Changing an antibody Fv against a bacterial DUF7668 domain-containing protein

The target is a bacterial DUF7668 domain-containing protein: MKEILVEKNEEDELPIPHIWRAKFRQIVSSFVEKDYKISEKIDLVNTVSGDTAQQIQEYIKDYGEVIVELLEETWNTSVYMWYEGYWNVYVDLFTESEGLSDLVLNVEVRERDDQYEFEIKLVFVP

The starting Fv, with VH and VL each numbered sequentially: VH: QVQLQQSGPRLVRPSQTLSLTCAISGDSISADKSYWSWIRQSPSRGLEWLGRTLVSRSGRNEYAVSVKSRITVNPDTSRNQFTLQLNSVTPEDTALYYCARTVVLNGVGFFAYWGQGTLVTVSS VL: QSALTQPASVSGSPGQSITISCTGTSSLVGFMELVTWYQQHPDKAPKVLLYYVDQRPSGVSSRFSGSKSGNTASLTISGLQAEDQADYHCSSLLSVSSRVFGGGTKLTVL

A model of the two together, with the target as the first chain:
Amino acid sequence: MKEILVEKNEEDELPIPHIWRAKFRQIVSSFVEKDYKISEKIDLVNTVSGDTAQQIQEYIKDYGEVIVELLEETWNTSVYMWYEGYWNVYVDLFTESEGLSDLVLNVEVRERDDQYEFEIKLVFVP
Amino acid sequence: QVQLQQSGPRLVRPSQTLSLTCAISGDSISADKSYWSWIRQSPSRGLEWLGRTLVSRSGRNEYAVSVKSRITVNPDTSRNQFTLQLNSVTPEDTALYYCARTVVLNGVGFFAYWGQGTLVTVSS
Amino acid sequence: QSALTQPASVSGSPGQSITISCTGTSSLVGFMELVTWYQQHPDKAPKVLLYYVDQRPSGVSSRFSGSKSGNTASLTISGLQAEDQADYHCSSLLSVSSRVFGGGTKLTVL
């Protein structure tokens, strides 16, 4: 059964919906293994281009820390917002030496029929 | 109301260190997702981001490549202020210097608050 | 030269609309969604007008709007007023954490 549970709020940031959190953990687990293309496909996560994967790799290298798995703390600080036909999601990342880091994963989420599709955009410091 | 108040000398001799202070009122320098930057402006270079500090998380300082070897940005949480030190200045460092606060809104950072500016002249 | 290119000047008459462009080099393709626009009156600090291409912070007039096409972001000012005469700067991410500004555009209201 399809439900539209995710609010389309153009004015306010909202906490990441529970139904998306497992997907973001899977994406970050691939990054922990330095697999920025997501070589083992994650259901409903769009293919990551070679250019995007290389840009993410280069930015994490330039940041100079080692990405680790997401902690539950990220759900208290990470946000999403509706933007003209899709949701912009910003997931706070963790590093081995810092814990909660300055790095943010940006993912665009779109409704496709009765599902959500996830497009990885970049990792950066806001 | 958040306000950034700058102070420091306006004339610095070549080879000396330029030092400026930015005092913050209306919020804490430790506020989450708040980056504290120095930006300068000159007729020849326009606006130029120099560097920043972030107190609430990593404590990392990031600096523009062009000044990285000469710059230090230091937070002082007990006084709710941060400083710029730019070593070994030349006349090309003459500029209007601003401090600024980056606010992150909807995952995007921008310079939301600016100090009043300090025109620093580097000459003999 | 900056990685963001703006025209040096533009002009318009009261009541007209004008557009200021901000074009990134190919290395900025992935960052043009992060473009921020600042207005700067003489002897004043810059003030944010738009972020994320077209988002307006509270208190910014709806006469200011933004758009993006490829590597070019645009600021449009409708219903020009005398007080819109100022310098306009675009800005974006240059690397994982560093920022860059365009060269600035001087708007004259005739």

However plausible they seem, the structures and binding effects described here are computed predictions, not measurements.

1. Q: Does VL L34Y leave binding unchanged? A: No, predicted binding goes up. In CDR-L1, Leu34 rests against target Phe124. Tyrosine keeps that contact, reaches target Leu122 and hydrogen-bonds to target Asn106, while a few VH contacts rearrange. A ring tipped with a hydroxyl seems to suit this hydrophobic patch and its polar neighbour. The mutant becomes the running best.

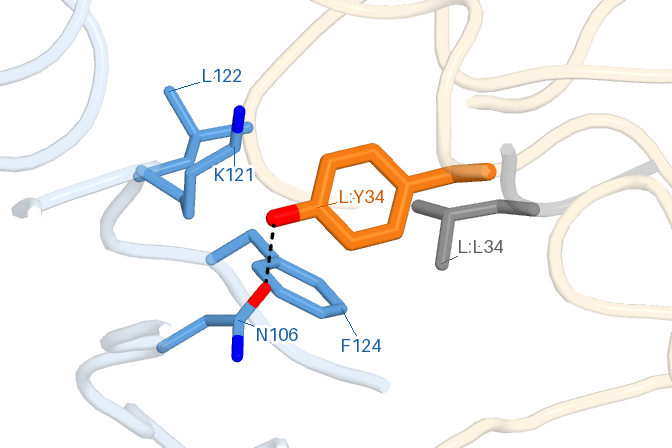
VL L34Y, with the old side chain in gray, the new one in orange, and target Asn106, Lys121, Leu122 and Phe124 in blue. These views use one predicted model apiece and draw its polar contacts as dashes; the text goes by what most predictions agree on, which may be fewer bonds.

2. Q: Is the VH A112D mutant worth pursuing for binding? A: Yes, it is predicted to bind better. Neither alanine nor aspartate makes a lasting target contact from this CDR-H3 position. Elsewhere, VL Tyr52 gains a hydrogen bond to target Asn88 and a few other contacts lapse. The contacts do not explain the gain, which may be indirect. The change is carried forward.

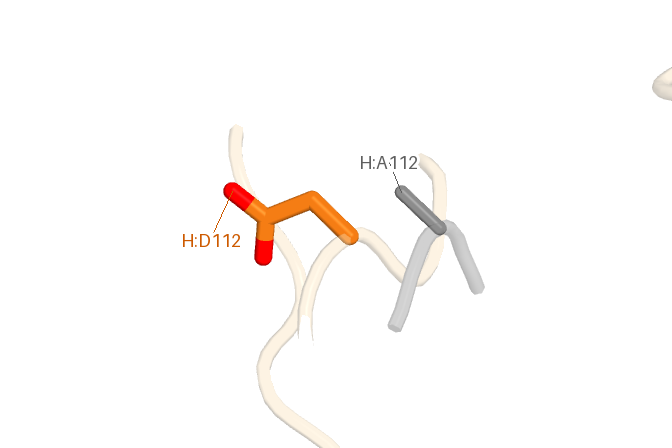
VH A112D, with no target residue near enough to be drawn.

3. Q: What's the binding outcome of VL Y34P? A: A predicted reduction. In the running best, VL Tyr34 hydrogen-bonds to target Tyr90 and Asn106 and lies against target Tyr90 and Phe124. Proline holds none of these contacts, presumably because it lacks both the reach and the hydroxyl. Tyrosine stays.

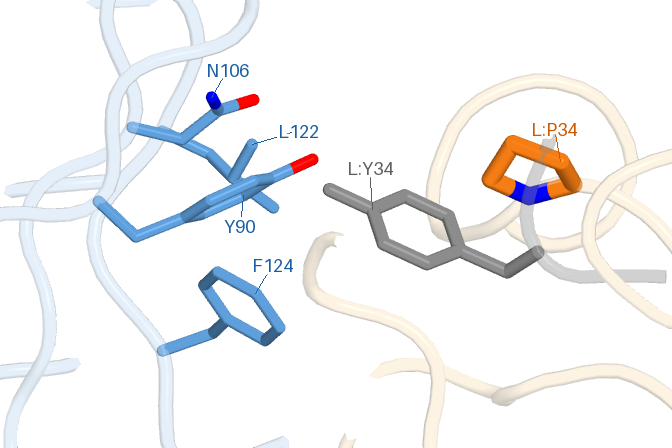
VL Y34P beside target Tyr90, Asn106, Leu122 and Phe124.

4. Q: Would VH G109Y make the binder better? A: Probably not; predicted binding is far worse. Gly109 in CDR-H3 only grazes target Pro126, whereas tyrosine presses against it, and VL gains contacts too. Those additions do not account for the drop. The loop may need glycine's small size or backbone freedom, and glycine is kept.

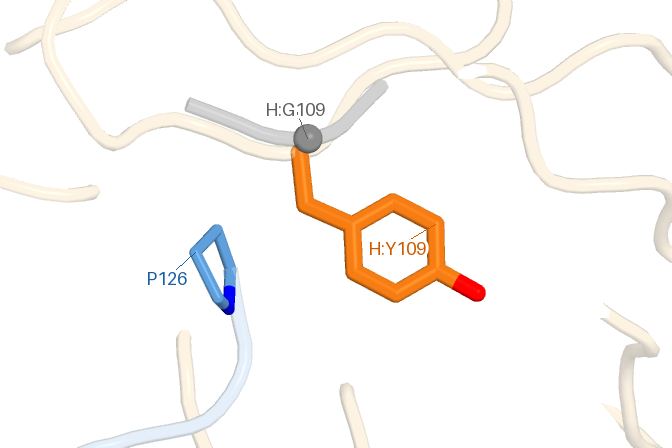
VH G109Y beside target Pro126.

5. Q: Does VH T102Y leave binding unchanged? A: No, predicted binding goes down. Thr102, also in CDR-H3, lightly brushes target Pro126, and tyrosine makes a fuller contact with it. Again the added contact brings no benefit, perhaps because there is little room for a large ring around the end of the target chain. The change is dropped.

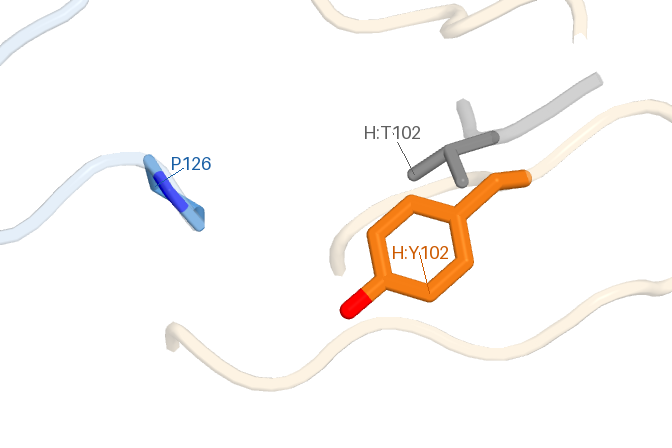
VH T102Y next to target Pro126.

6. Q: Is the VH S58I mutant worth pursuing for binding? A: No, it is expected to bind worse. Ser58 in CDR-H2 hydrogen-bonds to target Asp102. Isoleucine cannot make that bond and only skims target Tyr63. A small hydroxyl side chain probably suits this acidic surface better than a branched hydrocarbon does, and serine stays.

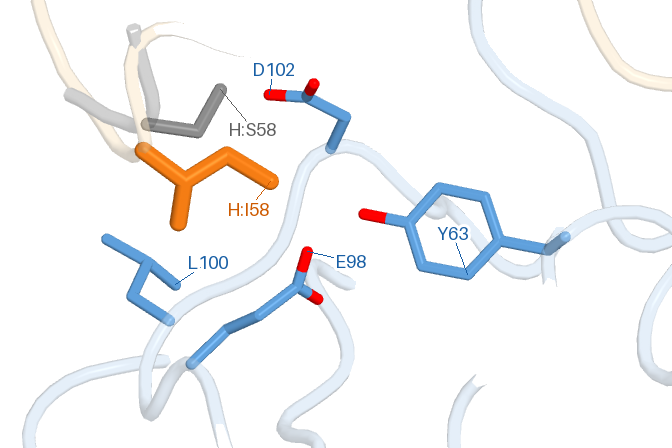
VH S58I, with the old binder overlaid on the new pose, near target Tyr63, Glu98, Leu100 and Asp102.

7. Q: What's the binding outcome of VL Q55R? A: A reduction in modelled binding. In the running best, Gln55 of CDR-L2 leans on target Met81. Arginine instead lies against target Tyr83 and hydrogen-bonds to the backbone of target Glu10. The new bond may not repay the cost of pinning down a long, flexible side chain. Glutamine is retained.

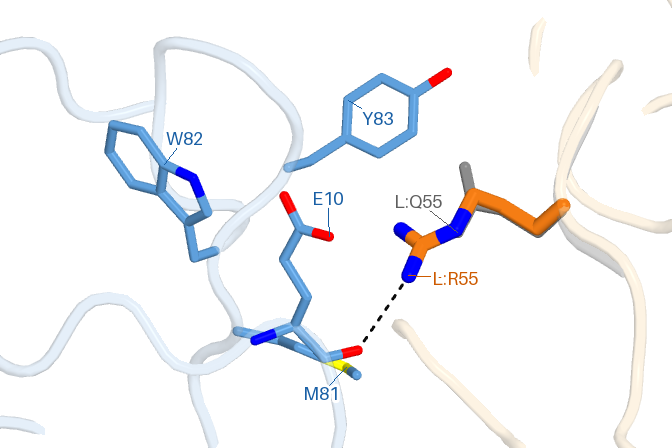
VL Q55R, with the old binder overlaid on the new pose, near target Glu10, Met81, Trp82 and Tyr83.

8. Q: Would VH R60S make the binder better? A: Probably not; predicted binding looks unchanged. Arg60 in CDR-H2 forms a salt bridge with target Glu65, hydrogen-bonds to the backbone of target Asp62 and Tyr63, and rests on that tyrosine. Serine keeps only faint contact with the latter two. Arginine's interactions may be worth little once the cost of shedding water is paid. The running best stands.

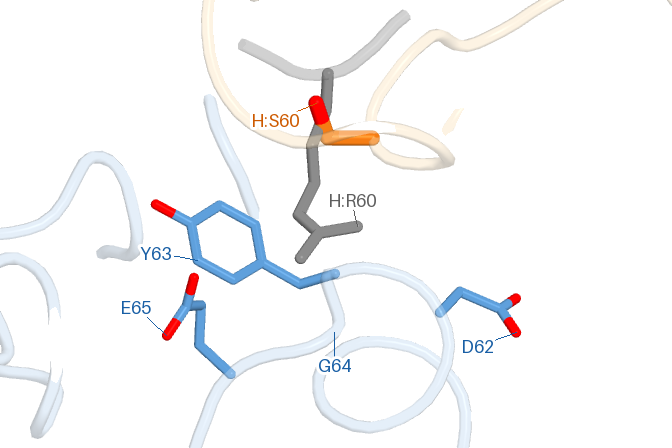
VH R60S beside target Asp62, Tyr63, Gly64 and Glu65.

9. Q: Does VL V53F leave binding unchanged? A: Yes, predicted binding is about the same. Val53 in CDR-L2 just reaches target Tyr83, and phenylalanine settles against it. The position appears to have room for a ring without rewarding one, so the change is not kept.

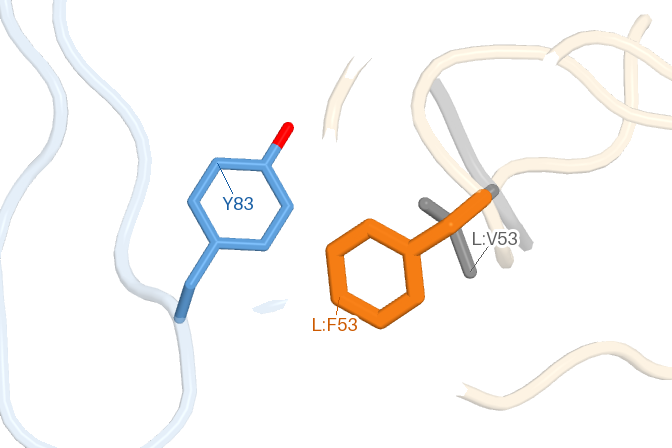
VL V53F beside target Tyr83.

10. Q: Is the VH V108T mutant worth pursuing for binding? A: Yes, it is predicted to bind better. Val108 in CDR-H3 grazes target Tyr90, while threonine has no persistent target contact. However, VH Asn106 now sits against target Tyr90, and VL Tyr34 against target Leu122. A polar side chain of similar shape may help these other residues settle. The mutant becomes the running best.

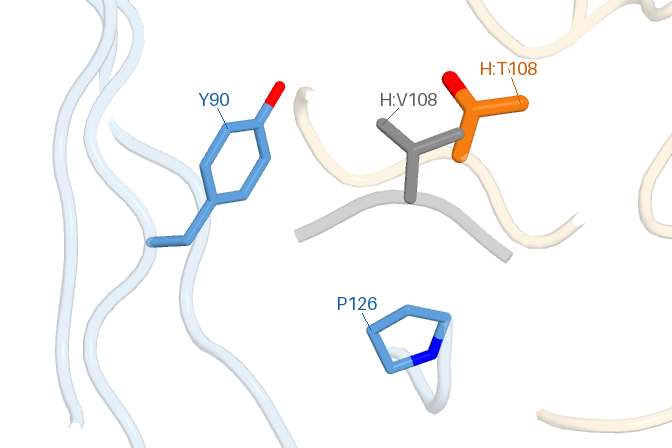
VH V108T near target Tyr90 and Pro126.

11. Q: What's the binding outcome of VL V53I? A: No meaningful shift is predicted. Isoleucine turns valine's glancing contact with target Tyr83 into a closer one, as phenylalanine does. Together the two mutants suggest that extra hydrophobic bulk at this CDR-L2 position counts for little. Valine stays.

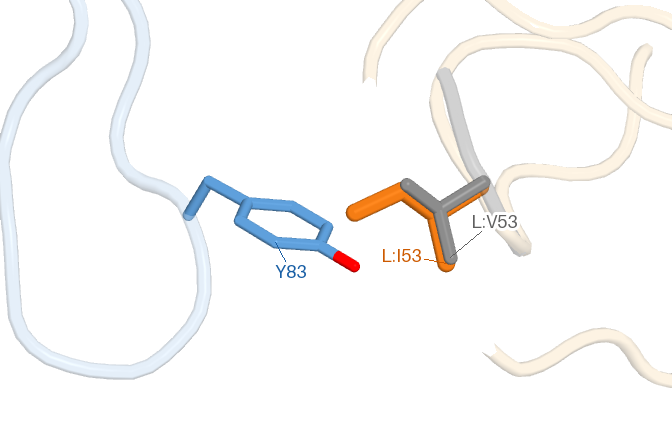
VL V53I next to target Tyr83.

12. Q: Would VH S58D make the binder better? A: Probably not; computed binding looks worse. Serine touches target Glu98 and hydrogen-bonds to target Asp102, whereas aspartate puts a negative charge near target Glu65 and Glu98. The pose shifts, and although VH Tyr35 picks up target Asp102, VH Arg57 loses its salt bridge to target Asp92. Charge repulsion probably compounds the loss of serine's bond, which isoleucine also forfeits. The change is dropped.

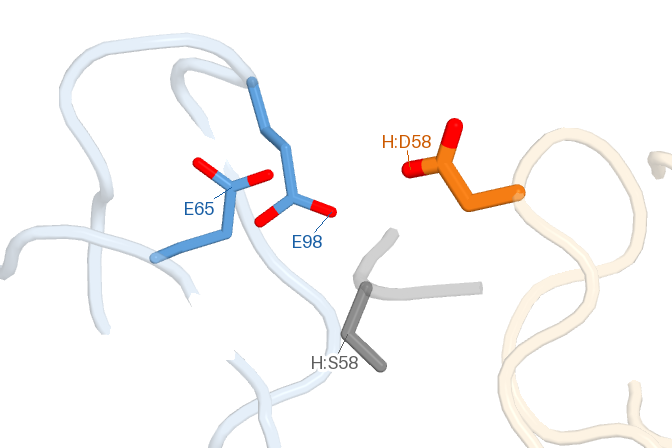
VH S58D, with the old binder overlaid on the new pose, near target Glu65 and Glu98.

13. Q: Does VL S95R leave binding unchanged? A: No, predicted binding falls sharply. Ser95 in CDR-L3 brushes target Tyr59, while arginine forms a salt bridge with target Asp62. Meanwhile VL Arg99 loses its hydrogen bond to the backbone of target Val125, and VH Asn106 loses its packing against target Tyr90. Fitting in the long side chain may disturb interactions worth more than the new bridge. Serine is kept.

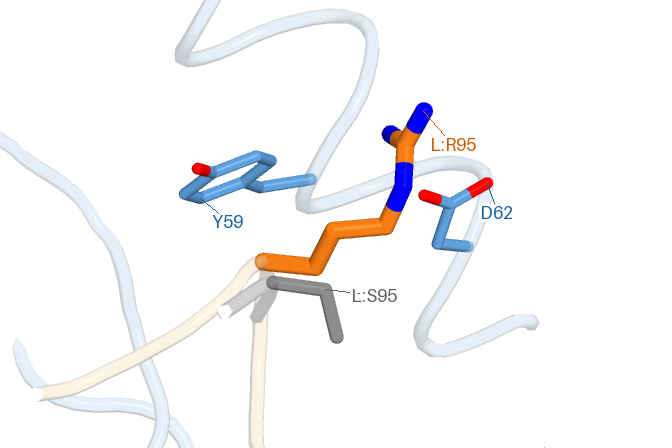
VL S95R beside target Tyr59 and Asp62.

14. Q: Is the VH G107F mutant worth pursuing for binding? A: No, it is predicted to bind worse. Gly107 in CDR-H3 lightly touches target Glu13, Tyr90, Phe124 and Pro126. Phenylalanine makes backbone hydrogen bonds to target Glu13 and Tyr90 and spreads over target Val79 to Met81 and Asn88 to Tyr90. But the binder moves, and VH Arg57 loses its bonds to target Asp92 and Ser101, as VH Lys33 does to target Thr77. The local gain seems to come at the expense of the wider fit, and glycine stays.

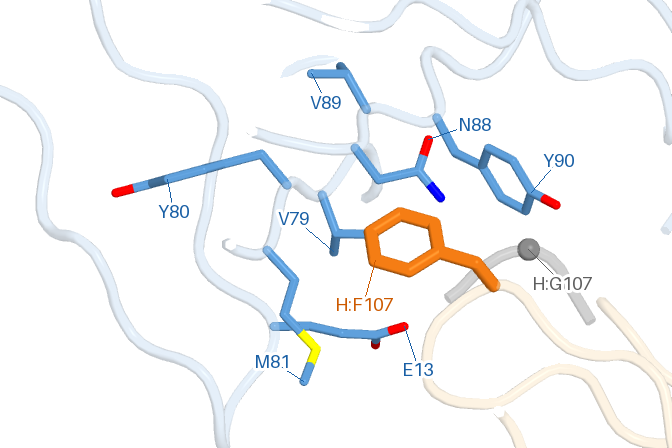
VH G107F among target Glu13, Val79, Tyr80, Met81, Asn88, Val89 and Tyr90.

15. Q: What's the binding outcome of VH R52Y? A: No meaningful shift in predicted binding. Arg52 in CDR-H2 skims target Val125 and Pro126, and tyrosine is similarly loose against target Asp102 and Val125. VL Arg99 loses its bond to target Val125 here too, so that loss alone is unlikely to explain the fall with VL S95R. The running best stands.

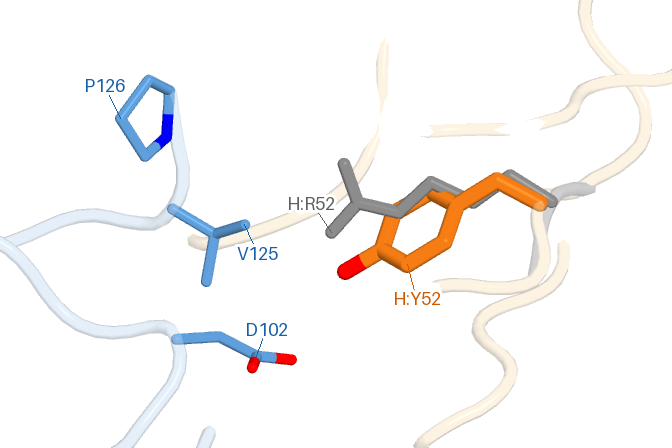
VH R52Y near target Asp102, Val125 and Pro126.

16. Q: Would VH G107N make the binder better? A: Probably not; modelled binding looks worse. Asparagine rests on target Tyr90, which glycine only grazes, but the pose moves again. Despite new contacts from VH Tyr35 and Arg52, the bonds from VH Lys33 to target Thr77 and from VH Arg57 to target Asp92 break. Since aromatic and polar replacements both do this, the pose probably depends on glycine's size or flexibility. The change is not kept.

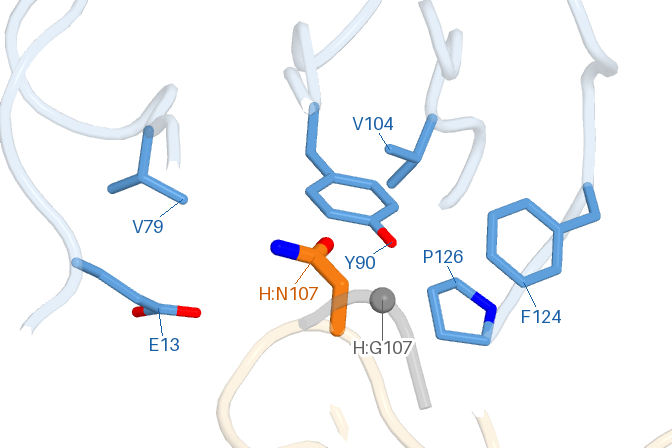
VH G107N among target Glu13, Val79, Tyr90, Val104, Phe124 and Pro126.

17. Q: Does VH N106Y leave binding unchanged? A: No, predicted binding goes down. In CDR-H3, VH Asn106 uses its side chain to hydrogen-bond to target Asn88 and Tyr90. Tyrosine keeps the backbone bonds to target Glu13 and Tyr90 and the contact with target Met81, and adds a bond to the backbone of target Glu10. It gives up asparagine's side-chain bonds and close fit against target Tyr90, which likely matter more. Asparagine stays.

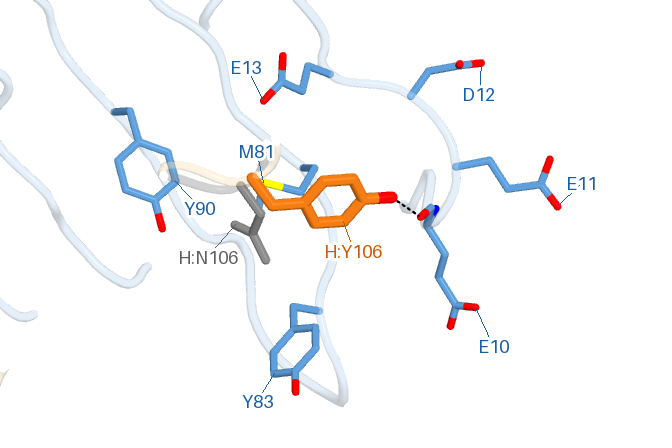
VH N106Y near target Glu10, Glu13, Met81, Tyr83 and Tyr90.

The best design overall carries VL L34Y + VH A112D + VH V108T and is predicted to bind far better than the start, with a confidently modelled interface: VH: QVQLQQSGPRLVRPSQTLSLTCAISGDSISADKSYWSWIRQSPSRGLEWLGRTLVSRSGRNEYAVSVKSRITVNPDTSRNQFTLQLNSVTPEDTALYYCARTVVLNGTGFFDYWGQGTLVTVSS VL: QSALTQPASVSGSPGQSITISCTGTSSLVGFMEYVTWYQQHPDKAPKVLLYYVDQRPSGVSSRFSGSKSGNTASLTISGLQAEDQADYHCSSLLSVSSRVFGGGTKLTVL

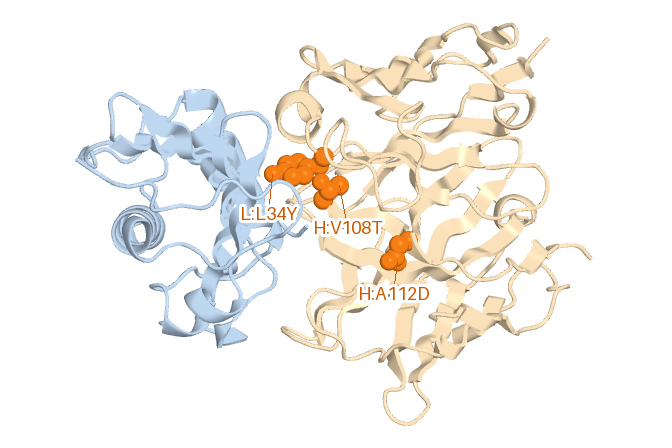
The whole final complex, with the target in pale blue, the binder in pale orange and the side chains that differ from the start as orange spheres.

The predictions favor a binder that covers the target's strands with hydrophobic side chains and well-placed hydrogen bonds. Tyrosine is the best of the residues tried at VL 34, where it meets target Tyr90, Leu122 and Phe124 and bonds to target Asn106. A compact amide suits VH 106, bonding to target Asn88 and Tyr90, and a small hydroxyl suits VH 58, beside target Asp102. Threonine at VH 108 and aspartate at VH 112 are also favored, apparently for indirect reasons.

Other residues carry the modelled interface but are not tested by any change. VL Phe31, Leu93 and Val96 cover the patch formed by target Tyr59, Leu122 and Phe124, and VL Tyr52 engages target Tyr83, Tyr86 and Asn88. VH Arg57 pairs with target Asp92, while VL Arg99 holds the backbone of target Val125 and Pro126.

The predictions argue against replacing glycine at VH 107 or 109, putting a large ring at VH 102 or 106, placing an acidic or hydrophobic residue at VH 58, and introducing arginine at VL 55 or 95. They are largely indifferent to the changes tried at VH 52, VH 60 and VL 53. On this target, they favor preserving the existing pose and its hydrogen bonds over adding contact for its own sake.